Biochemist: Which surface of the target does this binder cover?

Structural biologist: A largely hydrophobic patch on a MarR family winged helix-turn-helix transcriptional regulator from Gammaproteobacteria. It spans two helices and a neighbouring strand and loop, with charged residues around the rim. The structures and binding outcomes here are computational estimates, and none has been measured.

Biochemist: The target sequence is: MVKILTKTHQSLLSHFGKIHRVIAKTLETRLSPIGITYQEMRIAGLLMGEQNMTQKALAEKLSVRAATLSIAISKLEAQGLVKRVQSKTDKRVNYLHITPNKKISKVDDILNALEADITRGIPKQDLQITSQVLTKIIDNLQAQQGAQL

The starting design, a 68-residue minibinder, is: SEQKRSLKELLKEFSSDELRRIFRGFFRFRDMFADPDSPSPFDPFSPESMDYYVDHPKEFMEALDKMD

Each round mutates the best binder so far, which we call the reference. What does round 1, R21K with P41A, do?

Structural biologist: Predicted binding is essentially unchanged, so the starting design remains the reference. In the binder's second helix, Lys21 still rests against target Ser105 but lacks the arginine's hydrogen bond there and its salt bridge to Asp109. Loop position 41 has no lasting contact either way.

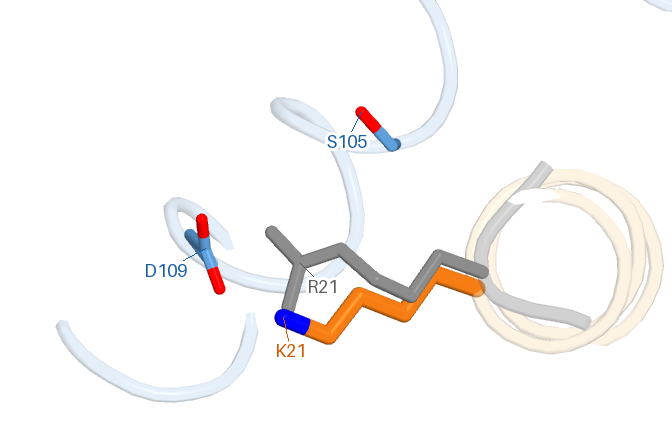
R21K beside target Ser105 and Asp109, with the old side chain gray, the new one orange and target residues blue. In every panel, a dashed line is a polar contact in that particular model; a bond that most other predictions lack is treated as absent in the text.

Biochemist: Round 2 combines F14Y, R21K and F26L.

Structural biologist: The modelled interface improves, and this becomes the reference. In the loop before the second helix, Tyr14 adds a hydrogen bond to the backbone of target Lys102. Leu26 keeps the phenylalanine's hydrophobic partners, target Ala44, Met48, Ile98 and Ile104, and adds Pro100, while Lys21 pairs with Asp109. R21K brought no gain earlier, so I suspect the other two.

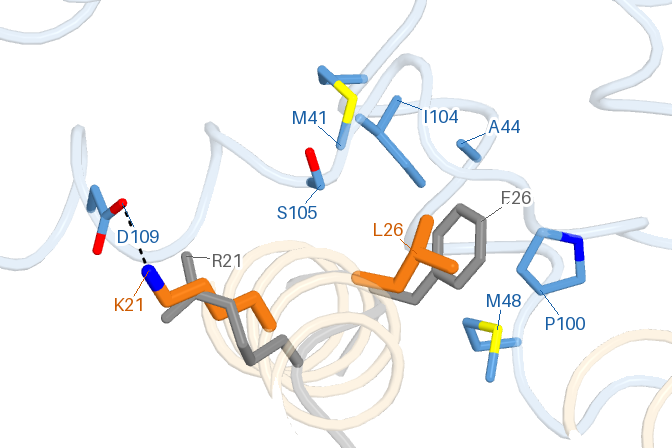
F26L and R21K with target residues including Met48, Pro100, Ile104 and Asp109.

Biochemist: How about L10F and F33L in round 3?

Structural biologist: They underperform in silico. First-helix position 10 contacts target Pro100 with either side chain. Phe33, at the end of the second helix, lies against target Tyr38, Arg42 and Leu46, whereas leucine reaches only Arg42. That smaller footprint may explain the decline.

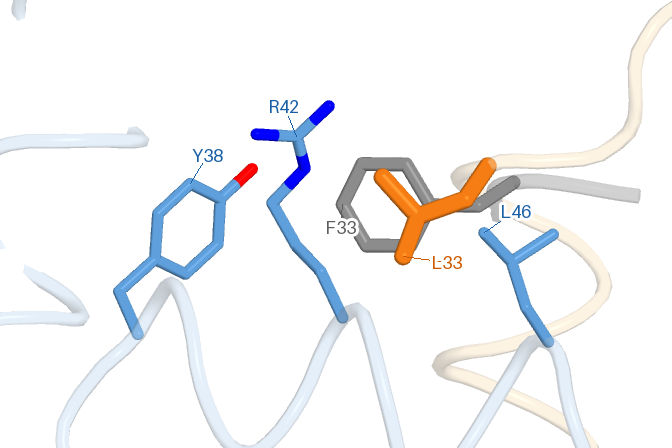
F33L near target Tyr38, Arg42 and Leu46.

Biochemist: Round 4 makes Y14F, L26F and P36S.

Structural biologist: Predicted binding is reduced. Without its hydroxyl, residue 14 loses the hydrogen bond to target Lys102, and Ser36 gives up the loop proline's contacts with target Ile138 and Gln142. Phe26 actually adds target Met41, so more contact alone does not guarantee a better design.

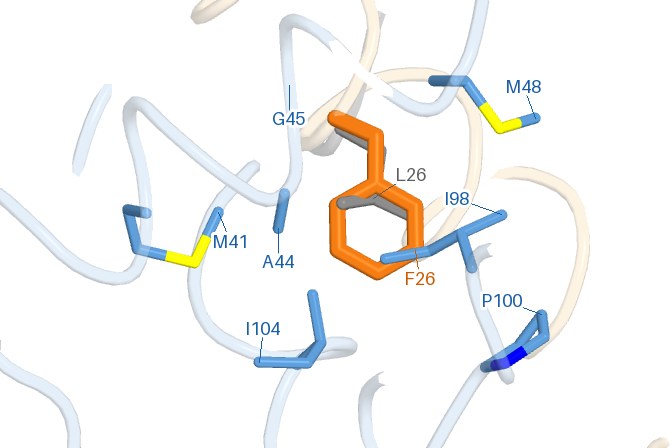
L26F among target Met41, Ala44, Met48, Ile98 and Ile104.

Biochemist: And round 5, F29Y with F33P?

Structural biologist: It scores far below the reference, with no reliable bound arrangement. Phe29 had rested on target Tyr38, Met41, Val107 and Leu111. A hydroxyl may suit those nonpolar surroundings poorly, while proline removes the ring at 33 and could distort the helix.

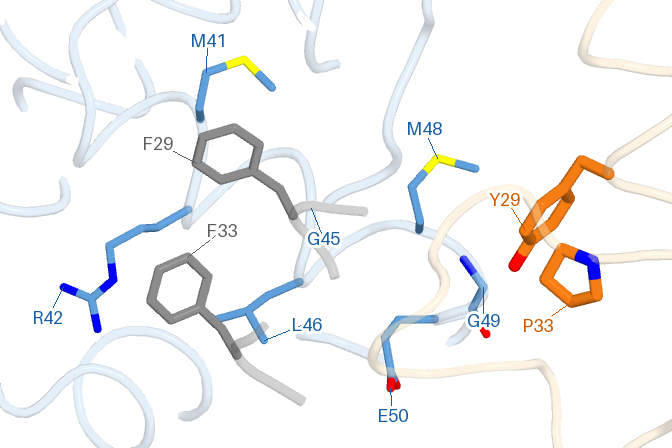
F29Y and F33P overlaid on the reference pose, near target Met41, Arg42 and Leu46.

Biochemist: Round 6 changes the second helix with G25S, R28L and F29W.

Structural biologist: The modelled interface deteriorates, and the binder shifts. Ser25 gains a hydrogen bond to the backbone of target Asp108, and Trp29 settles against Met41, Ala44, Ile104 and Val107. Leu28 keeps target Leu111 but cannot reproduce the arginine's polar bonds to Asp108 and Asn112. I cannot single out a cause.

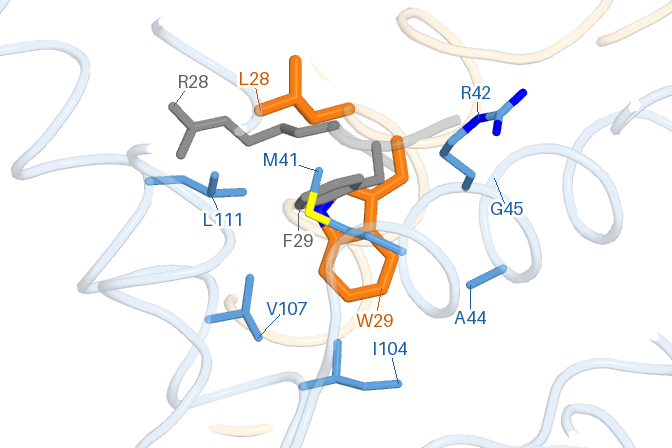
F29W and R28L with target Met41, Ala44, Ile104, Val107 and Leu111.

Biochemist: What happens with L26R and F33W in round 7?

Structural biologist: Predicted binding drops sharply, and no dependable pose emerges. Arginine puts a charge where leucine sat among target Met48, Ile98 and Ile104, which is probably costly. Tryptophan may also be too bulky for the site of Phe33.

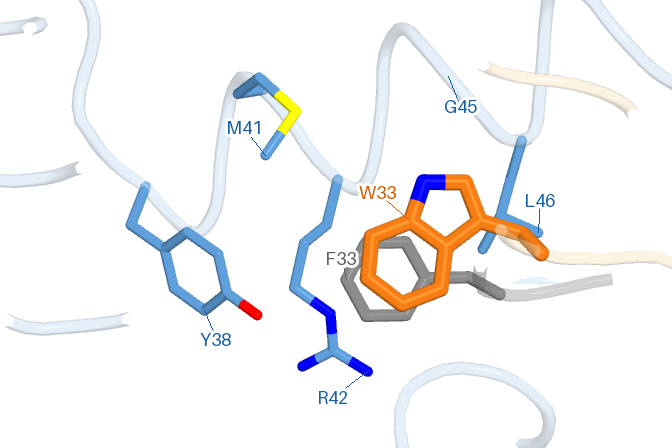
F33W near target Tyr38, Met41, Arg42 and Leu46.

Biochemist: Round 8 pairs F29M with D43F.

Structural biologist: It outperforms the reference by a wide margin in silico and replaces it. The binder shifts, and Met29 trades target Tyr38 and Leu111 for Ala44 and Ile104, keeping Met41 and Val107. Phe33 gains target Met41 and Gly45. Tryptophan reached the same residues as Met29, so methionine's flexibility may be what helps. Loop residue Phe43 only grazes target Gln51, yet removing the aspartate could matter too.

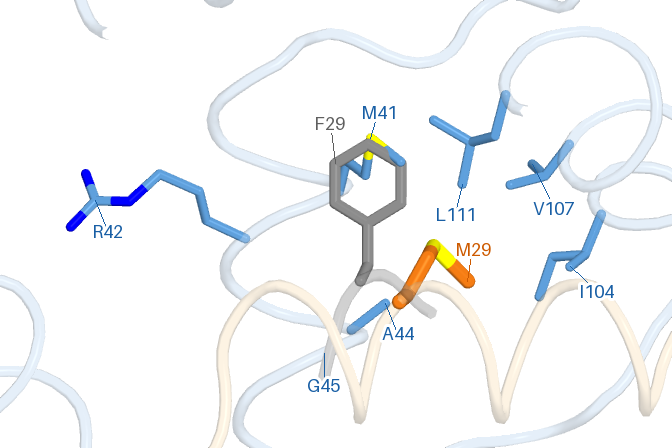
F29M among target Met41, Ala44, Ile104 and Val107.

Biochemist: Round 9 brings L26M, F27M and F33D.

Structural biologist: That scores far below the new reference. Met26 keeps the leucine's partners, but Met27 hardly reaches target Met48, which Phe27 lay against. Asp33 forms a salt bridge with target Arg42 while abandoning Tyr38, Met41 and Gly45. The charge pair apparently cannot offset the lost packing.

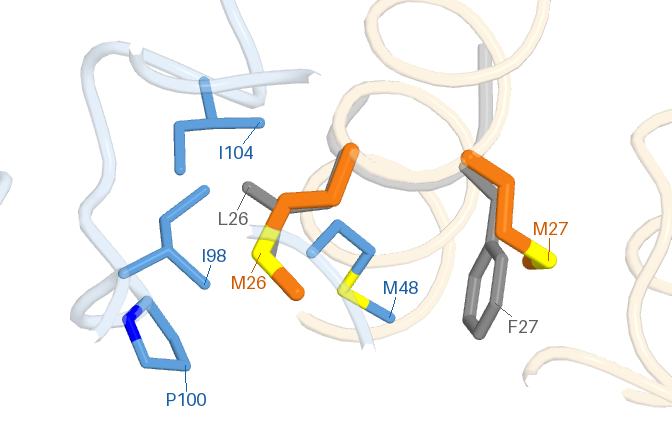
L26M and F27M beside target Met48, Ile98, Pro100 and Ile104.

Biochemist: What about L10I and F33R in round 10?

Structural biologist: The modelled interface deteriorates severely, leaving no credible pose. L10I is a conservative change beside target Pro100. I suspect F33R more, since it replaces a well-packed ring with a positive charge next to target Arg42.

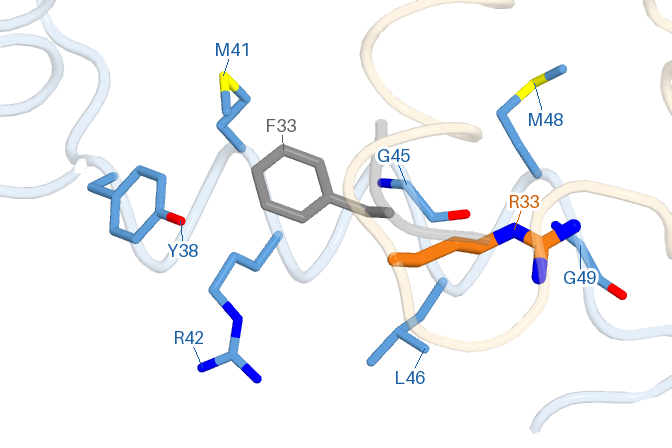
F33R with target Tyr38, Met41, Arg42 and Gly45.

Biochemist: Round 11 is G25E and R30N.

Structural biologist: Predicted binding is greatly reduced, and the binder cannot be placed with confidence. Gly25 lay close to target Ile104, Val107 and Asp108, where glutamate could bring crowding and repulsion. Asparagine may be too short to replace Arg30, which lay along target Met48 and hydrogen-bonded to its backbone.

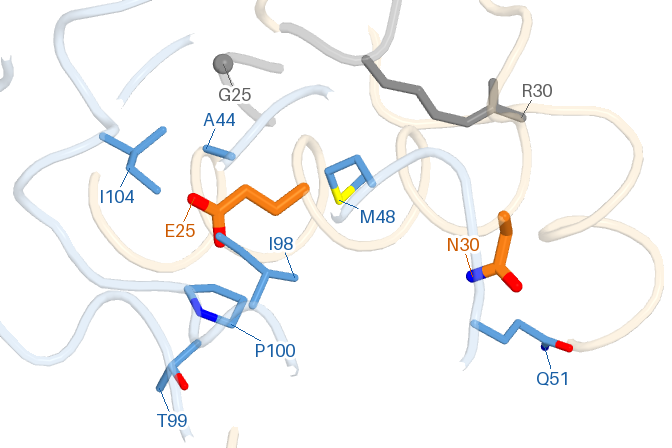
G25E and R30N overlaid on the reference pose, near target Ala44, Met48 and Ile104.

Biochemist: How do I22T, A34I and D35K fare in round 12?

Structural biologist: They underperform badly in silico. Second-helix Ile22 covered target Pro100, Asn101, Lys102 and Ser105, while the smaller, polar threonine meets only Pro100 and Ile104. In the loop, Ile34 gains target Leu46 and Lys35 hydrogen-bonds to Gln142, but Phe33 loses Gly45. Thinner packing at 22 is one plausible cause.

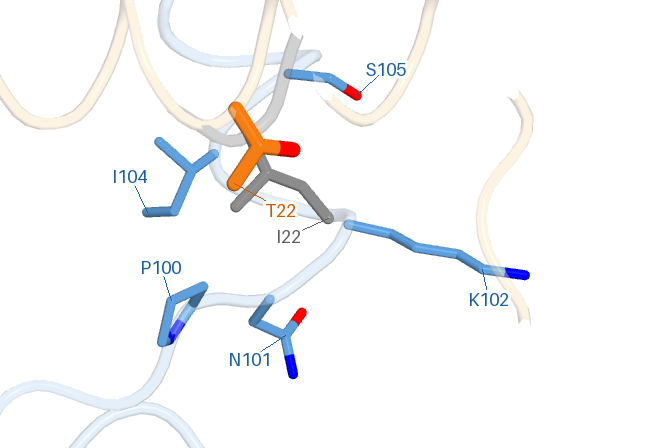
I22T beside target Pro100, Asn101, Lys102, Ile104 and Ser105.

Biochemist: Round 13 replaces two arginines, with R24Q and R28Y.

Structural biologist: It scores about level with the reference, which stays. Gln24 largely withdraws from target Asp108. Tyr28 keeps Leu111 and exchanges the arginine's bonds to Asp108 and Asn112 for a hydrogen bond to Glu115. This polar rim seems to accept alternative pairings.

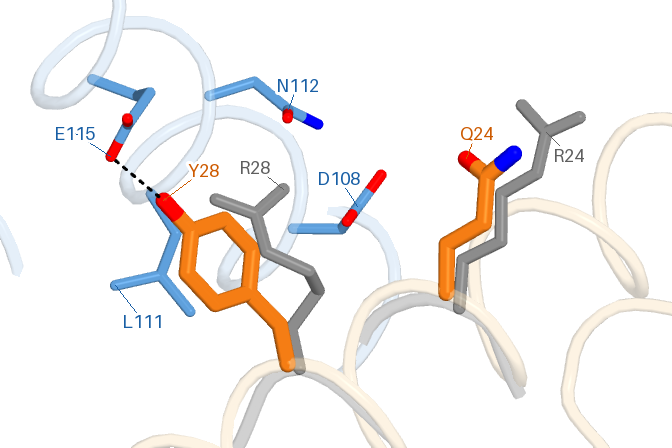
R28Y and R24Q near target Asp108, Leu111, Asn112 and Glu115.

Biochemist: And S6I with R30K in round 14?

Structural biologist: Predicted binding is improved, making this the reference. Ser6 had no stable partner, whereas Ile6 gives the first helix a contact with target Thr99, and nearby Gln3 gains a hydrogen bond to His97. Lys30 gives up the arginine's backbone hydrogen bond but lies along target Met48 and Gly49. Either mutation could be responsible.

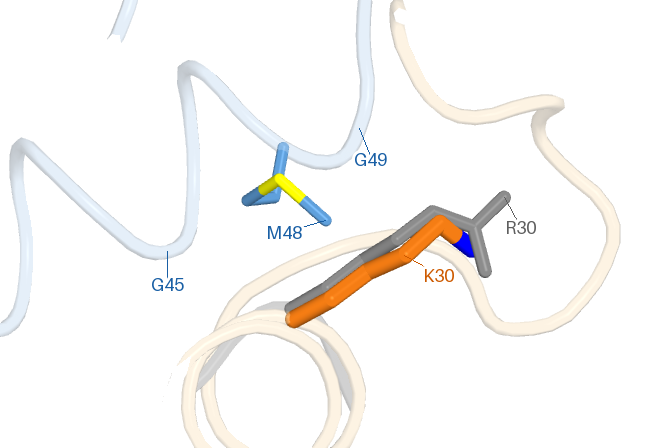
R30K beside target Gly45, Met48 and Gly49.

Biochemist: Round 15 tries Q3L and P41A.

Structural biologist: The pair scores below the reference. Leucine cannot make the glutamine's hydrogen bond to target His97. Ala41 loses the proline's contact with target Met48, and binder Pro39 and Ser40 also lose their partners, suggesting a looser loop.

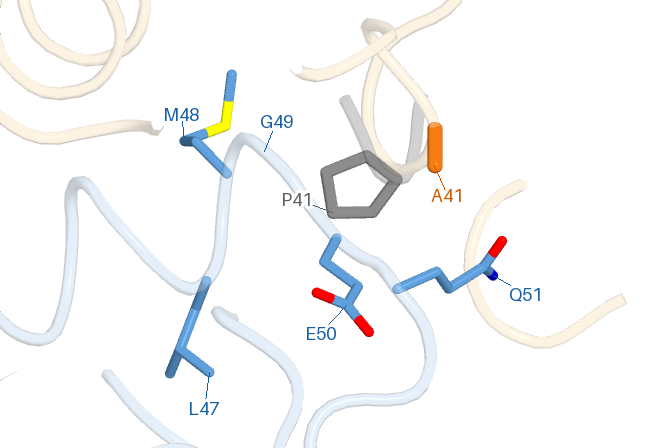
P41A near target Met48, Glu50 and Gln51.

Biochemist: What follows from E2N, I22Y and F27I in round 16?

Structural biologist: A steep fall in predicted binding, with no trustworthy pose. Asparagine cannot keep the salt bridge from Glu2 to target Lys83. Tyrosine may be too large for the site of Ile22 by target Pro100, and isoleucine may cover Met48 less well than Phe27. These are guesses.

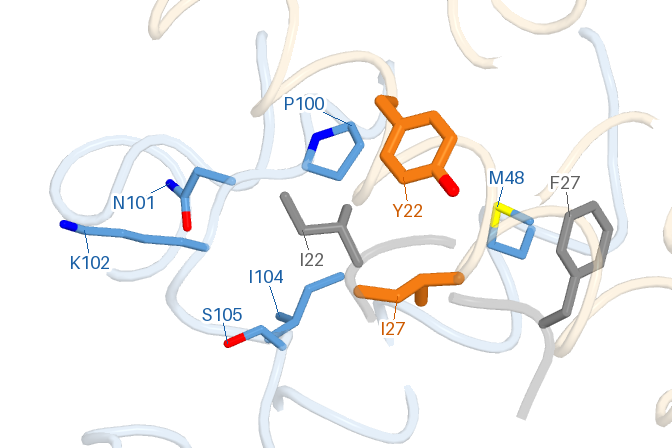
I22Y and F27I overlaid on the reference pose, near target Met48, Pro100 and Ile104.

Biochemist: Round 17 has I6V, K30H and P39Y.

Structural biologist: The modelled interface deteriorates greatly. The shorter Val6 no longer rests on target Thr99, His30 keeps Met48 but loses Gly49, and Tyr39 gives up the proline's contact with Gln51. Binder Ile22 and Leu26 also lose some packing, so the disturbance seems to spread.

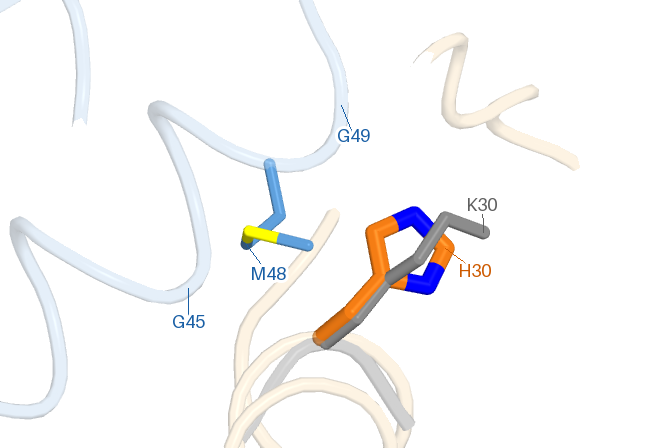
K30H beside target Gly45, Met48 and Gly49.

Biochemist: In round 18, A34S accompanies P41A.

Structural biologist: Predicted binding is about unchanged, so neither is kept. Residue 34 only brushes target Gly45 and Gly49 either way. Ala41 now stays on target Met48 and adds a backbone hydrogen bond. Binder Gln3 loses its bond to target His97 here too, so that loss alone hardly explains round 15.

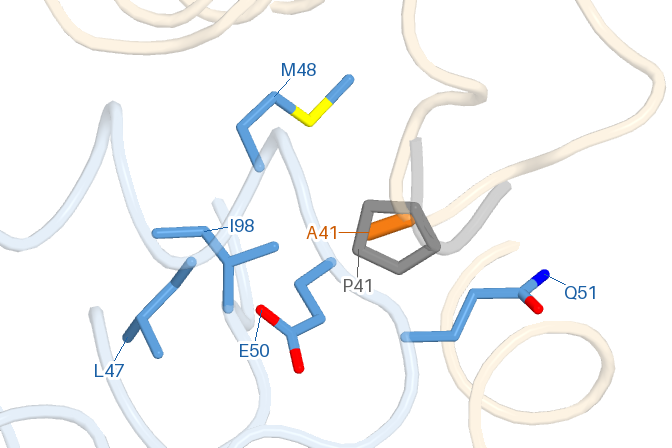
P41A with target Leu47, Met48, Glu50 and Gln51.

Biochemist: Round 19 combines F33S with A34S.

Structural biologist: It scores far below the reference. Ser33 touches target Gly45 and Leu46 but loses Tyr38, Met41 and Arg42, while Ser34 remains marginal. Since A34S was tolerated in round 18, the missing ring is the likely cause.

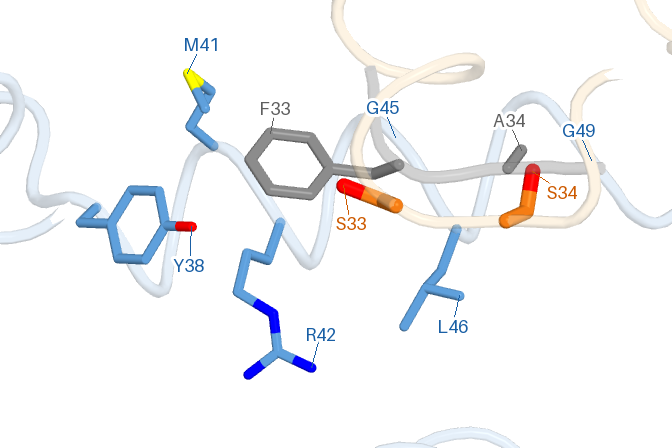
F33S and A34S near target Tyr38, Met41, Arg42, Gly45 and Leu46.

Biochemist: Which design comes out best overall?

Structural biologist: The one from round 14, carrying S6I, F14Y, R21K, F26L, F29M, R30K and D43F. It far outperforms the start in silico, with a confidently predicted interface.

Its sequence is: SEQKRILKELLKEYSSDELRKIFRGLFRMKDMFADPDSPSPFFPFSPESMDYYVDHPKEFMEALDKMD

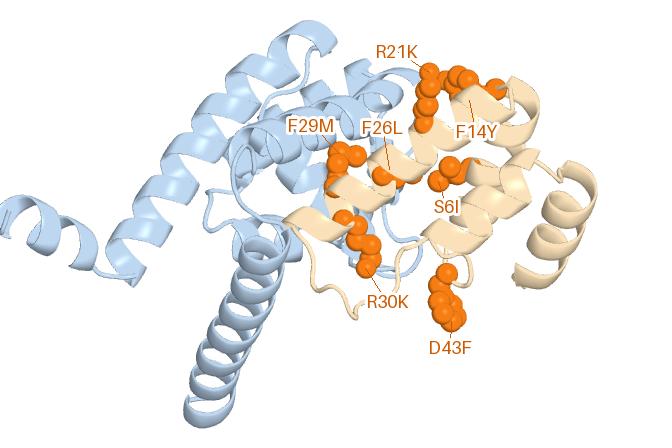
The final complex, with the target pale blue, the binder pale orange and side chains that differ from the start as orange spheres.

Biochemist: So what does this target want from a binder?

Structural biologist: The predictions favor a hydrophobic face on the binder's second helix. Ile22 covers the target's Pro100 loop, Leu26 fits among Met48, Ile98 and Ile104, and Phe27 rests on Met48. A flexible Met29 lies between target Met41 and Val107, and Phe33 sits against Tyr38, Met41 and Arg42. Every design replacing Phe33 scores lower, although each carries other mutations too.

Around that core, they favor binder Ile6 on target Thr99, the Tyr14 hydroxyl at the Lys102 backbone, a long Lys30 along Met48 and Gly49, and a loop from 38 to 42 lying over the same stretch. Binder positions 21, 24 and 28 on the polar rim look more forgiving.

They argue against charge at binder positions 26 and 33, larger rings at 29, replacing Gly25, and polar or bulky substitutes for Ile22. In these models, an extra salt bridge or hydrogen bond does not appear to make up for lost hydrophobic packing.